# Nanobody edits against an ABM domain-containing protein

The target is an ABM domain-containing protein from Alphaproteobacteria.

Target sequence: MAIMMISDVAGQSVEGYERVLETVQPHYADAQGFLMHSAHATEGGWRIVEVWESREDAGRFFAQHVAPNLPKGIQPKARFESLHTLVRR

Starting nanobody, numbered sequentially along the chain: QVQLVESGGGLVQAGGSLRLSCAASGYISSILLEGWYRQAPGKERELVAGIIVRRGDTYYADSVKGRFTISRDNAKNTVYLQMNSLKPEDTAVYYCAALVLNSDQWSYWGQGTQVTVSS

Folding the sequences together gives this model.
């Protein structure tokens, strides 16, 4: 059952998000369980919404590629929701 | 809410072995995975090895594959890094880290333990 990860990154800017994405984006093609990445600005920072086949797959990717590259002082807050339905092209 | 304490670092000759330990306490039921990172002077922090708690899957940096083994004792909530065939380039501060679910922050880190490999 696929999962949705919702991550709120307080204080993140568009420039900060883009710097992390530049480092991380090349790794999505080979990431086990990766289905979708999206992001948008919020009043307090940035919100990341991703879909993965499991929370373990999302966590591994974070540990391998995101955690080493987070800017100092950036502490994402994330939650995982099970998806009842996922329809894709 | 998770505390991580590393131990086992030290000075070792090239070709030798060390075993690092990382004991977790606090709100440990939410730990999704644990891992080891290292940082040498003047270099970026890099992933060394990780383990997914429920599935037992392990993963390694290419530079340590075949030499390092990560394992977990679930009863003791302790993660180990067995480091064999050590090289001078393995010299770094090693940090234990845990990724947790449903927390105000995704990751928790130990204070680090120094590993020095002399030639």
């Amino acid at each position: 059952m696929a999962i949705m990860m919702i991550s709120d990154v307080a204080g993140q800017s568009v420039e900060g998000y883009e710097r992390v994405l530049e480092t991380v984006q090349p790794h999505y093609a080979d990431a086990q369980g990766f289905l979708m990445h999206s992001a948008h600005a919020t009043e307090g920072g940035w919100r990341i919404v991703e879909v993965w086949e499991s929370r373990e797959d999302a966590g591994r990717f974070f540990a391998q590629h995101v955690a080493p590259n987070l800017p100092k002082g950036i502490q994402p807050k994330a939650r995982f929701e099970s998806l009842h339905t996922l329809v894709r092209r | 809410q998770v505390q991580l304490v590393e131990s086992g670092g030290g000075l070792v000759q090239a070709g030798g072995s060390l075993r690092l330990s990382c004991a977790a306490s606090g709100y440990i039921s939410s730990i999704l995975l644990e891992g080891w990172y290292r940082q040498a002077p003047g270099k970026e922090r890099e992933l060394v090895a990780g383990i997914i708690v429920r599935r037992g899957d392990t993963y390694y940096a290419d530079s340590v594959k075949g030499r390092f083994t990560i394992s977990r004792d679930n009863a003791k909530n302790t993660v180990y890094l067995q480091m064999n065939s050590l090289k001078p380039e393995d010299t770094a501060v090693y940090y234990c880290a845990a990724l947790v679910l449903n927390s105000d922050q995704w990751s928790y880190w130990g204070q680090g333990t120094q590993v020095t490999v002399s030639s």

All structures are computer models, and all effects on binding are predicted from them rather than measured.

## L33V, L99F and L101D

In the starting binder, L33 in CDR1 touches target G59 and A63. In CDR3, L99 meets target G59 and F62, and L101 meets target R55 and F80. Together the edits are expected to help, and this variant becomes the working design.

V33 retains target G59, while F99 spans target F62, A63 and A67. D101 keeps both neighbours and forms a salt bridge with target R55. Charge pairing and broader helix coverage may both contribute, but their effects cannot be separated.

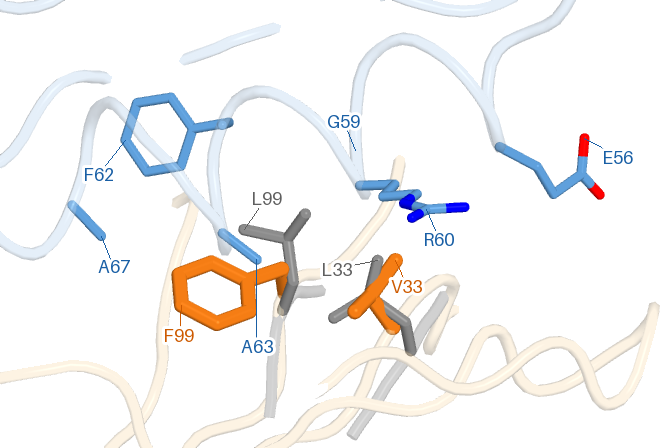
L33V and L99F near target G59, F62, A63 and A67, with old side chains gray, new ones orange and target residues blue. Each close-up shows one of several predicted models, with close polar atoms joined by dashes; some don't hold up in repeat predictions, and the text doesn't count them.

## L32E and Y59W

Binder L32 in CDR1 lies against target R55, E56 and F80, and Y59 in CDR2 against target R60 and Q64. The pair is expected to hurt and is dropped.

W59 keeps the same partners. E32 loses target F80 and brings a negative charge near target E56, suggesting both poorer packing and repulsion.

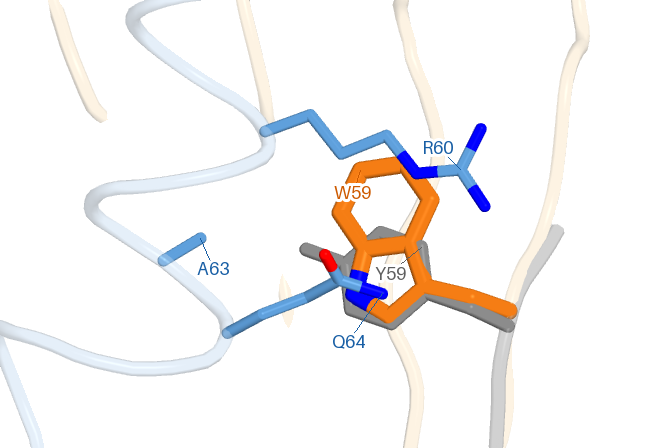
Y59W beside target R60, A63 and Q64.

## Y59N and D101F

Binder Y59 contacts target R60 and Q64, while D101 pairs with target R55 and touches F80. Replacing both is expected to hurt, so the working design stands.

The shorter N59 only grazes its partners, and F101 keeps target F80 without the salt bridge. Either loss could account for the result.

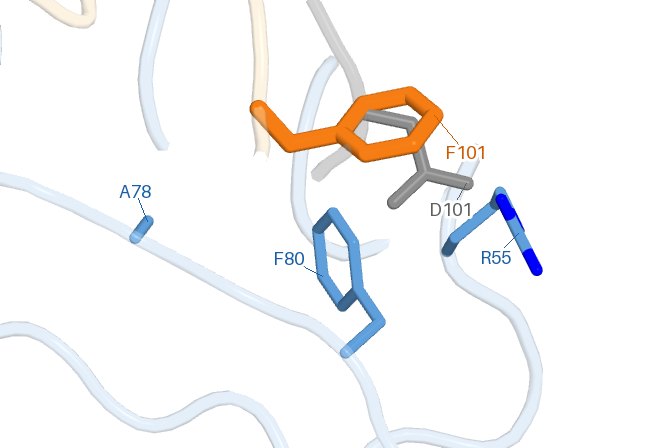
D101F beside target R55, A78 and F80.

## R55G, D101S and N102T

The binder's own R55, in CDR2, hydrogen-bonds to target S54 and pairs with target D57. In CDR3, D101 bridges to target R55, and N102 brushes target R55 and A78. This combination is expected to hurt and is set aside.

G55 and T102 make no stable contact, and S101 retains only target F80. Binder D57 gains a salt bridge with target R60, apparently too little to offset the lost polar interactions.

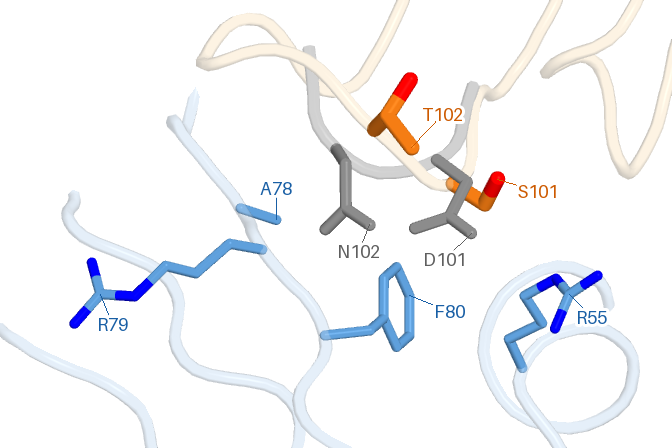
D101S and N102T with target R55, A78, R79 and F80.

## I52V and S103G

I52 in the binder's CDR2 rests against target E56 and R60, while S103 in CDR3 scarcely reaches target A78. The edits are expected to help, and both enter the working design.

V52 and G103 keep those contacts. Binder D57 gains a salt bridge with target R60, although binder R55 also comes near that positive charge. A smaller side chain may let CDR2 settle differently, or glycine may relax CDR3.

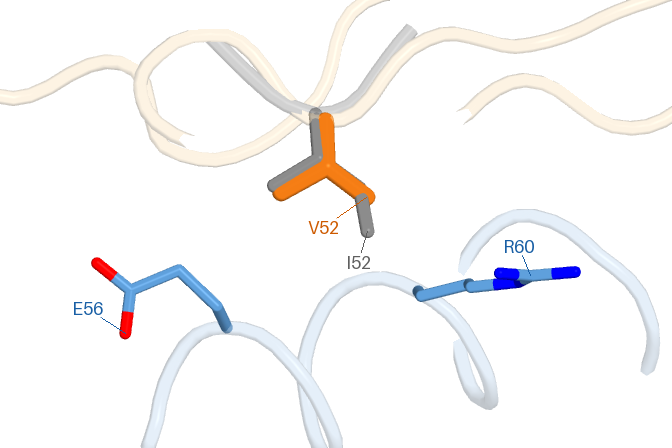
I52V beside target E56 and R60.

## F99M

Binder F99 covers F62, A63 and A67 on the target's helical surface. Methionine is expected to make little difference, and F99 stays.

M99 holds target F62 and A63 but not A67. Binder V33 loses target A63, while W106 gains a backbone hydrogen bond with target P76. An aromatic ring appears dispensable at this position.

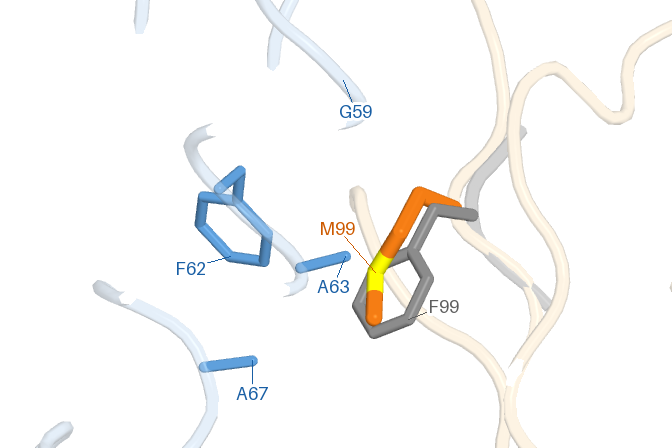
F99M with target G59, F62, A63 and A67.

## R55Y

Binder R55 forms a salt bridge with target D57 but also sits near the positive target R60. The edit is expected to neither help nor hurt and is not adopted.

Y55 leans against target E56, as binder R54 now does. Removing an attraction and a repulsion together may leave the balance unchanged.

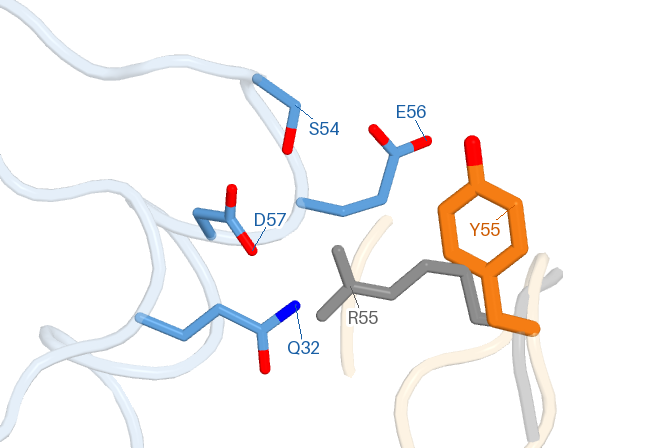
R55Y near target Q32, S54, E56 and D57.

## R55F and Y59L

These CDR2 edits replace binder R55, paired with target D57, and Y59, which touches target R60 and Q64. They are expected to hurt, and neither is kept.

F55 meets target E56, and L59 retains target Q64 but loses R60. Because the similar R55Y is neutral, the loss of the ring at binder position 59 is the likelier cause.

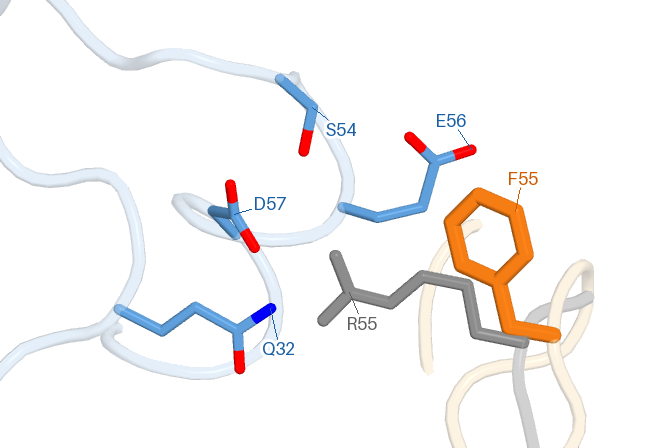
R55F near target Q32, S54, E56 and D57.

## D104F

D104 in the binder's CDR3 has only marginal contact with target K77. Phenylalanine here is expected to help, and it joins the working design.

F104 has no consistent target partner, and the only gain elsewhere is between binder R55 and target E56. The contacts do not readily explain the improvement.

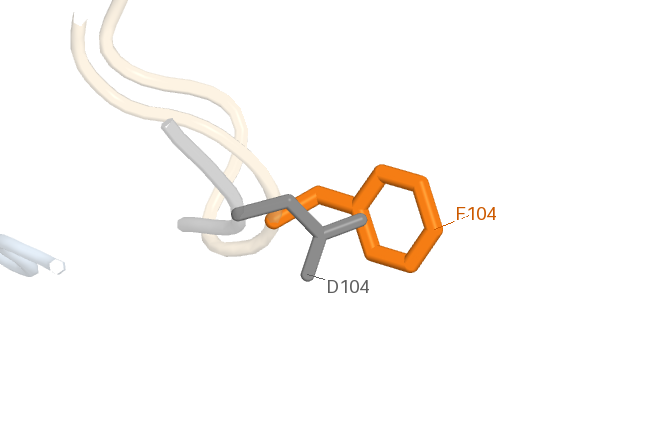
D104F, with no target residue close enough to be drawn.

## V52G

Binder V52 sits against target E56 and R60. Removing its side chain is expected to hurt greatly, so valine remains.

G52 makes no lasting contact, and binder V33 and W106 lose target A63 and M5 respectively, although binder R54 gains a salt bridge with target E56. Valine probably fills space against the helix and steadies CDR2, which flexible glycine cannot do.

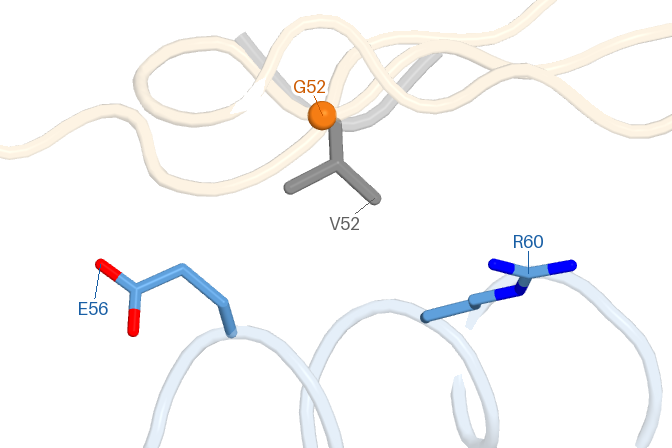
V52G beside target E56 and R60.

## R54S, F99I and W106F

Binder R54 in CDR2 grazes target E56, and F99 covers target F62, A63 and A67. W106 in CDR3 fits against target M5, G59, F62, A78 and F80. Little net change is expected, and the working design is retained.

S54 hydrogen-bonds to target E56, and I99 loses target A67. F106 keeps all its target partners except G59, and the CDR3 backbone gains hydrogen bonds with target P76 and A78. These bonds may compensate for the smaller hydrophobic side chains.

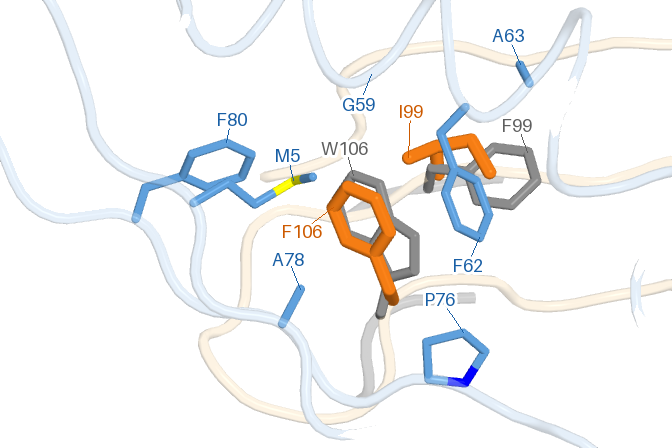
W106F and F99I with target M5, F62, A63, P76, A78 and F80.

## F99L, D101A and W106F

Within the binder's CDR3, F99 touches target F62, A63 and A67, D101 pairs with target R55, and W106 covers the patch around target M5 and F80. The variant is expected to hurt and is discarded.

L99 and F106 maintain hydrophobic contact, though F106 no longer reaches target F80. A101 cannot form the salt bridge. That is a plausible cause, since the preceding neutral variant has similar edits at 99 and 106 but keeps D101.

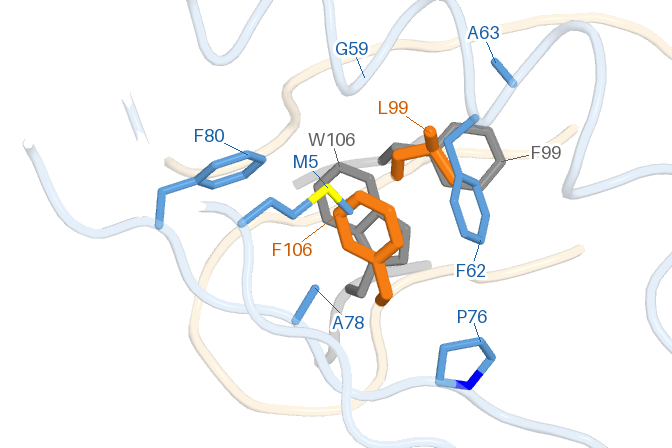
W106F and F99L with target M5, G59, F62, A63, P76 and A78.

## L32E

Binder L32 nestles against target R55 and F80. On its own, this edit is expected to hurt severely, and leucine stays.

E32 gains a salt bridge with target R55, but loses target F80 and approaches the negative target E56. The new charge pair seems unable to repay the lost hydrophobic contact and the added repulsion.

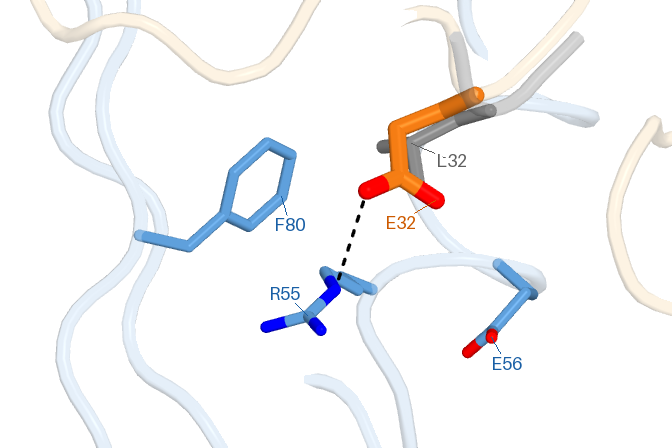
L32E beside target R55, E56 and F80.

## V33Q, D57E and F99L

Binder V33 touches target G59 and A63, binder D57 in CDR2 pairs with target R60, and F99 meets target F62, A63 and A67. These edits are expected to hurt substantially and are not carried forward.

E57 preserves the salt bridge, and L99 trades target A67 for G59. Q33 hydrogen-bonds to the backbone of target G59 and reaches R60, but loses A63. Burying a longer, polar side chain against the helix may be costly, although its effect is not isolated.

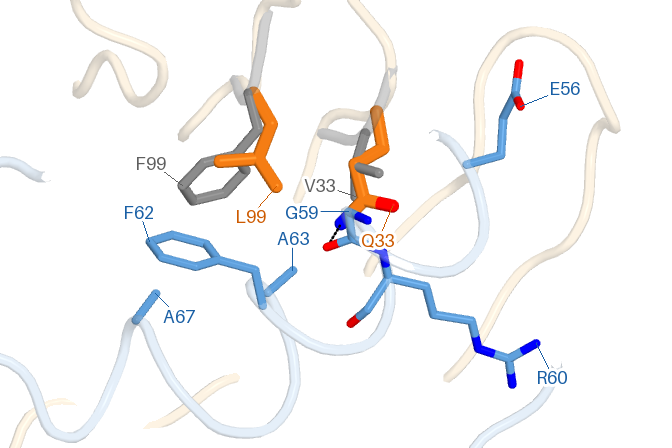
V33Q and F99L with target G59, R60, F62, A63 and A67.

## L32F, T58S and Y59F

Binder L32 contacts target R55 and F80. In CDR2, T58 skims target R60, and Y59 lies along target R60 and Q64. The set is expected to hurt greatly, leaving the working design unchanged.

F32 adds target G59, F59 adds target A63, and S58 stays peripheral. Meanwhile, binder V33 loses target A63, and V52 loses target R60. The bulkier F32 may displace its neighbours, though the missing hydroxyl of Y59 could also matter.

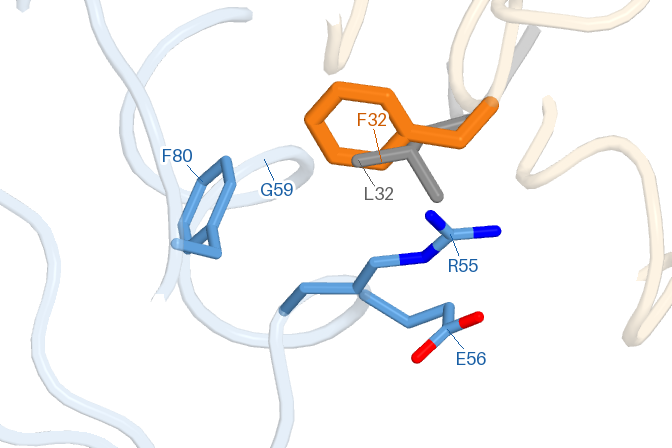
L32F beside target R55, E56, G59 and F80.

## W106K

Binder W106 spans G59 and F62 on the target's helix and M5, A78 and F80 on its strands. Lysine is expected to hurt badly, so tryptophan is kept.

K106 finds no stable partner, and binder L32 loses target F80. Binder F104 and Q105 pick up target R79 and A78, but this seems a poor substitute for an aromatic ring on a nonpolar patch.

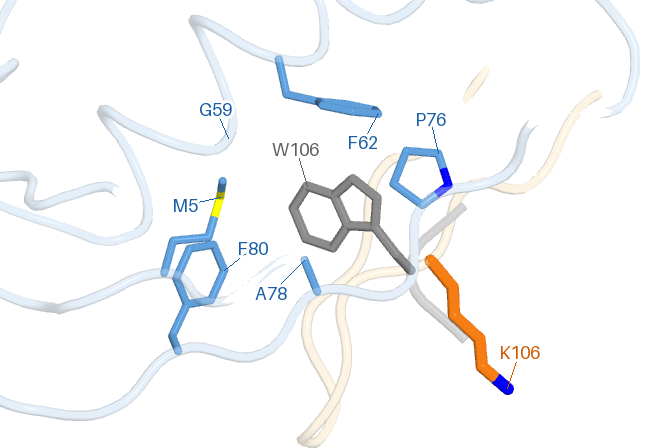
W106K with target M5, G59, F62, A78 and F80.

## F99L, W106F and S107I

Binder F99 and W106 share the hydrophobic surface around target F62, while S107 in CDR3 lightly touches target Q75. The expected effect is about neutral, and the edits are not taken up.

L99 and F106 still cover that surface, I107 makes only glancing contacts, and backbone hydrogen bonds form with target P76 and A78. The same edits at 99 and 106 fare worse alongside D101A, which again suggests that the aspartate matters.

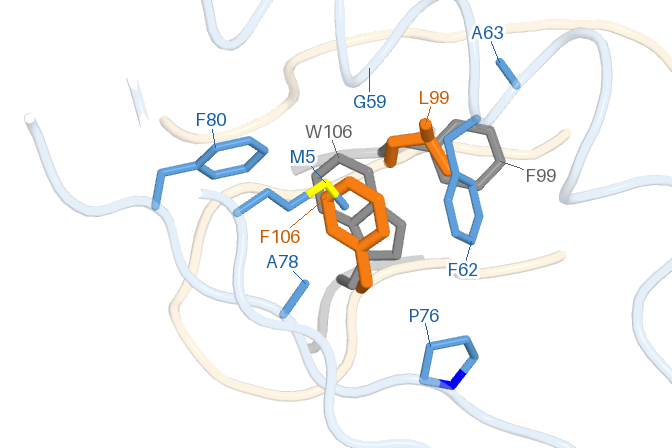
W106F and F99L near target M5, F62, A63, P76, A78 and F80.

## L32N, R54S and F99L

Binder L32 meets target R55 and F80, R54 brushes target E56, and F99 touches target F62, A63 and A67. Combined, the edits are expected to hurt severely and are dropped.

N32 hydrogen-bonds to the backbone of target R55 but loses F80. S54 bonds to target E56, L99 loses target A67, and binder D57 parts from target R60. R54S and F99L each occur in neutral variants, making the polar N32 the main suspect.

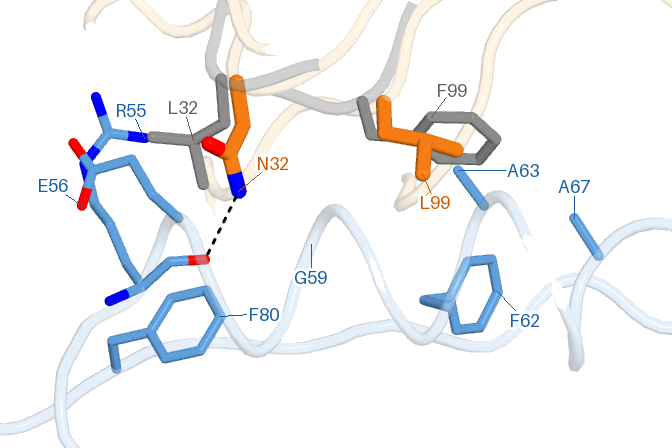
F99L and L32N with target R55, F62, A63, A67 and F80.

## T58Y, Y59F and D101L

Binder T58 hardly reaches target R60, Y59 contacts target R60 and Q64, and D101 bridges to target R55. This variant is expected to hurt, and the working design stands.

Y58 remains marginal, and F59 adds target A63. L101 touches target R55 and F80 without pairing charges, and binder W106 loses target M5 and G59. The missing salt bridge probably contributes, though the CDR2 edits may too.

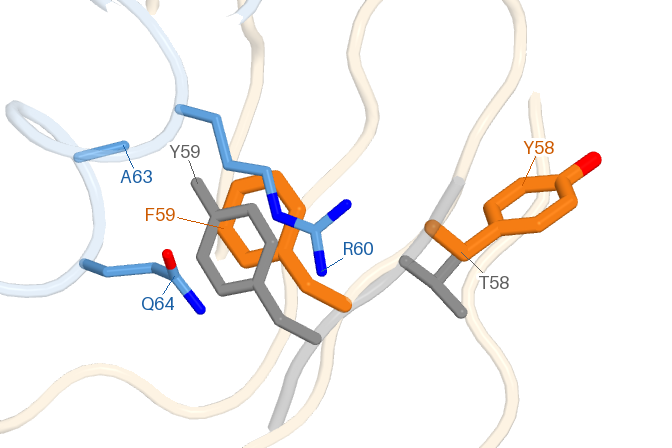
Y59F and T58Y beside target R60, A63 and Q64.

## L33V, I52V, L99F, L101D, S103G and D104F combined

The best design overall carries these six edits. It is predicted to bind far better than the starting nanobody, and its interface is modelled with confidence.

Final sequence: QVQLVESGGGLVQAGGSLRLSCAASGYISSILVEGWYRQAPGKERELVAGIVVRRGDTYYADSVKGRFTISRDNAKNTVYLQMNSLKPEDTAVYYCAAFVDNGFQWSYWGQGTQVTVSS

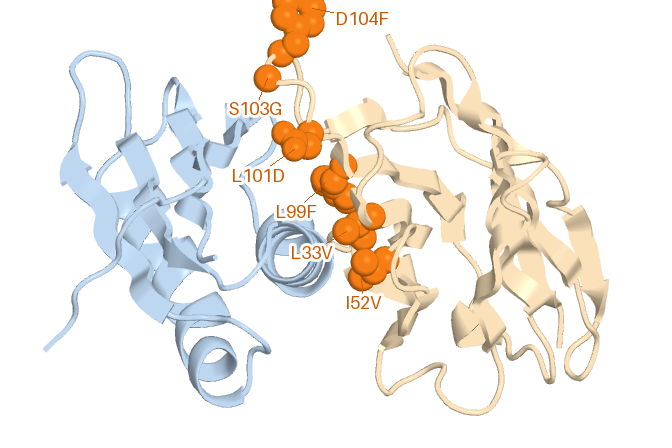
The final complex, with the target pale blue, the binder pale orange and side chains that differ from the start as orange spheres.

The predictions favor a hydrophobic centre. Binder position 106 suits an aromatic ring against target M5, F62, A78 and F80, while position 99 accepts several nonpolar side chains beside target F62 and A63. Leucine is preferred at 32, next to target F80, and compact valines at 33 and 52 fit against the helix.

Around this centre, the favored design pairs binder D101 with target R55 and binder D57 with target R60, and lays Y59 along target R60 and Q64. Every variant replacing D101 or Y59 fares worse, though always with other edits present. Framework Y37 and L47 also contact the target but are untested, whereas binder positions 54 and 55 appear more tolerant.

The predictions disfavor lysine at 106, glycine at 52 and glutamate at 32 and, less directly, asparagine or phenylalanine at 32 and glutamine at 33. At these positions, a new hydrogen bond or salt bridge is not expected to make up for the loss of a close hydrophobic fit.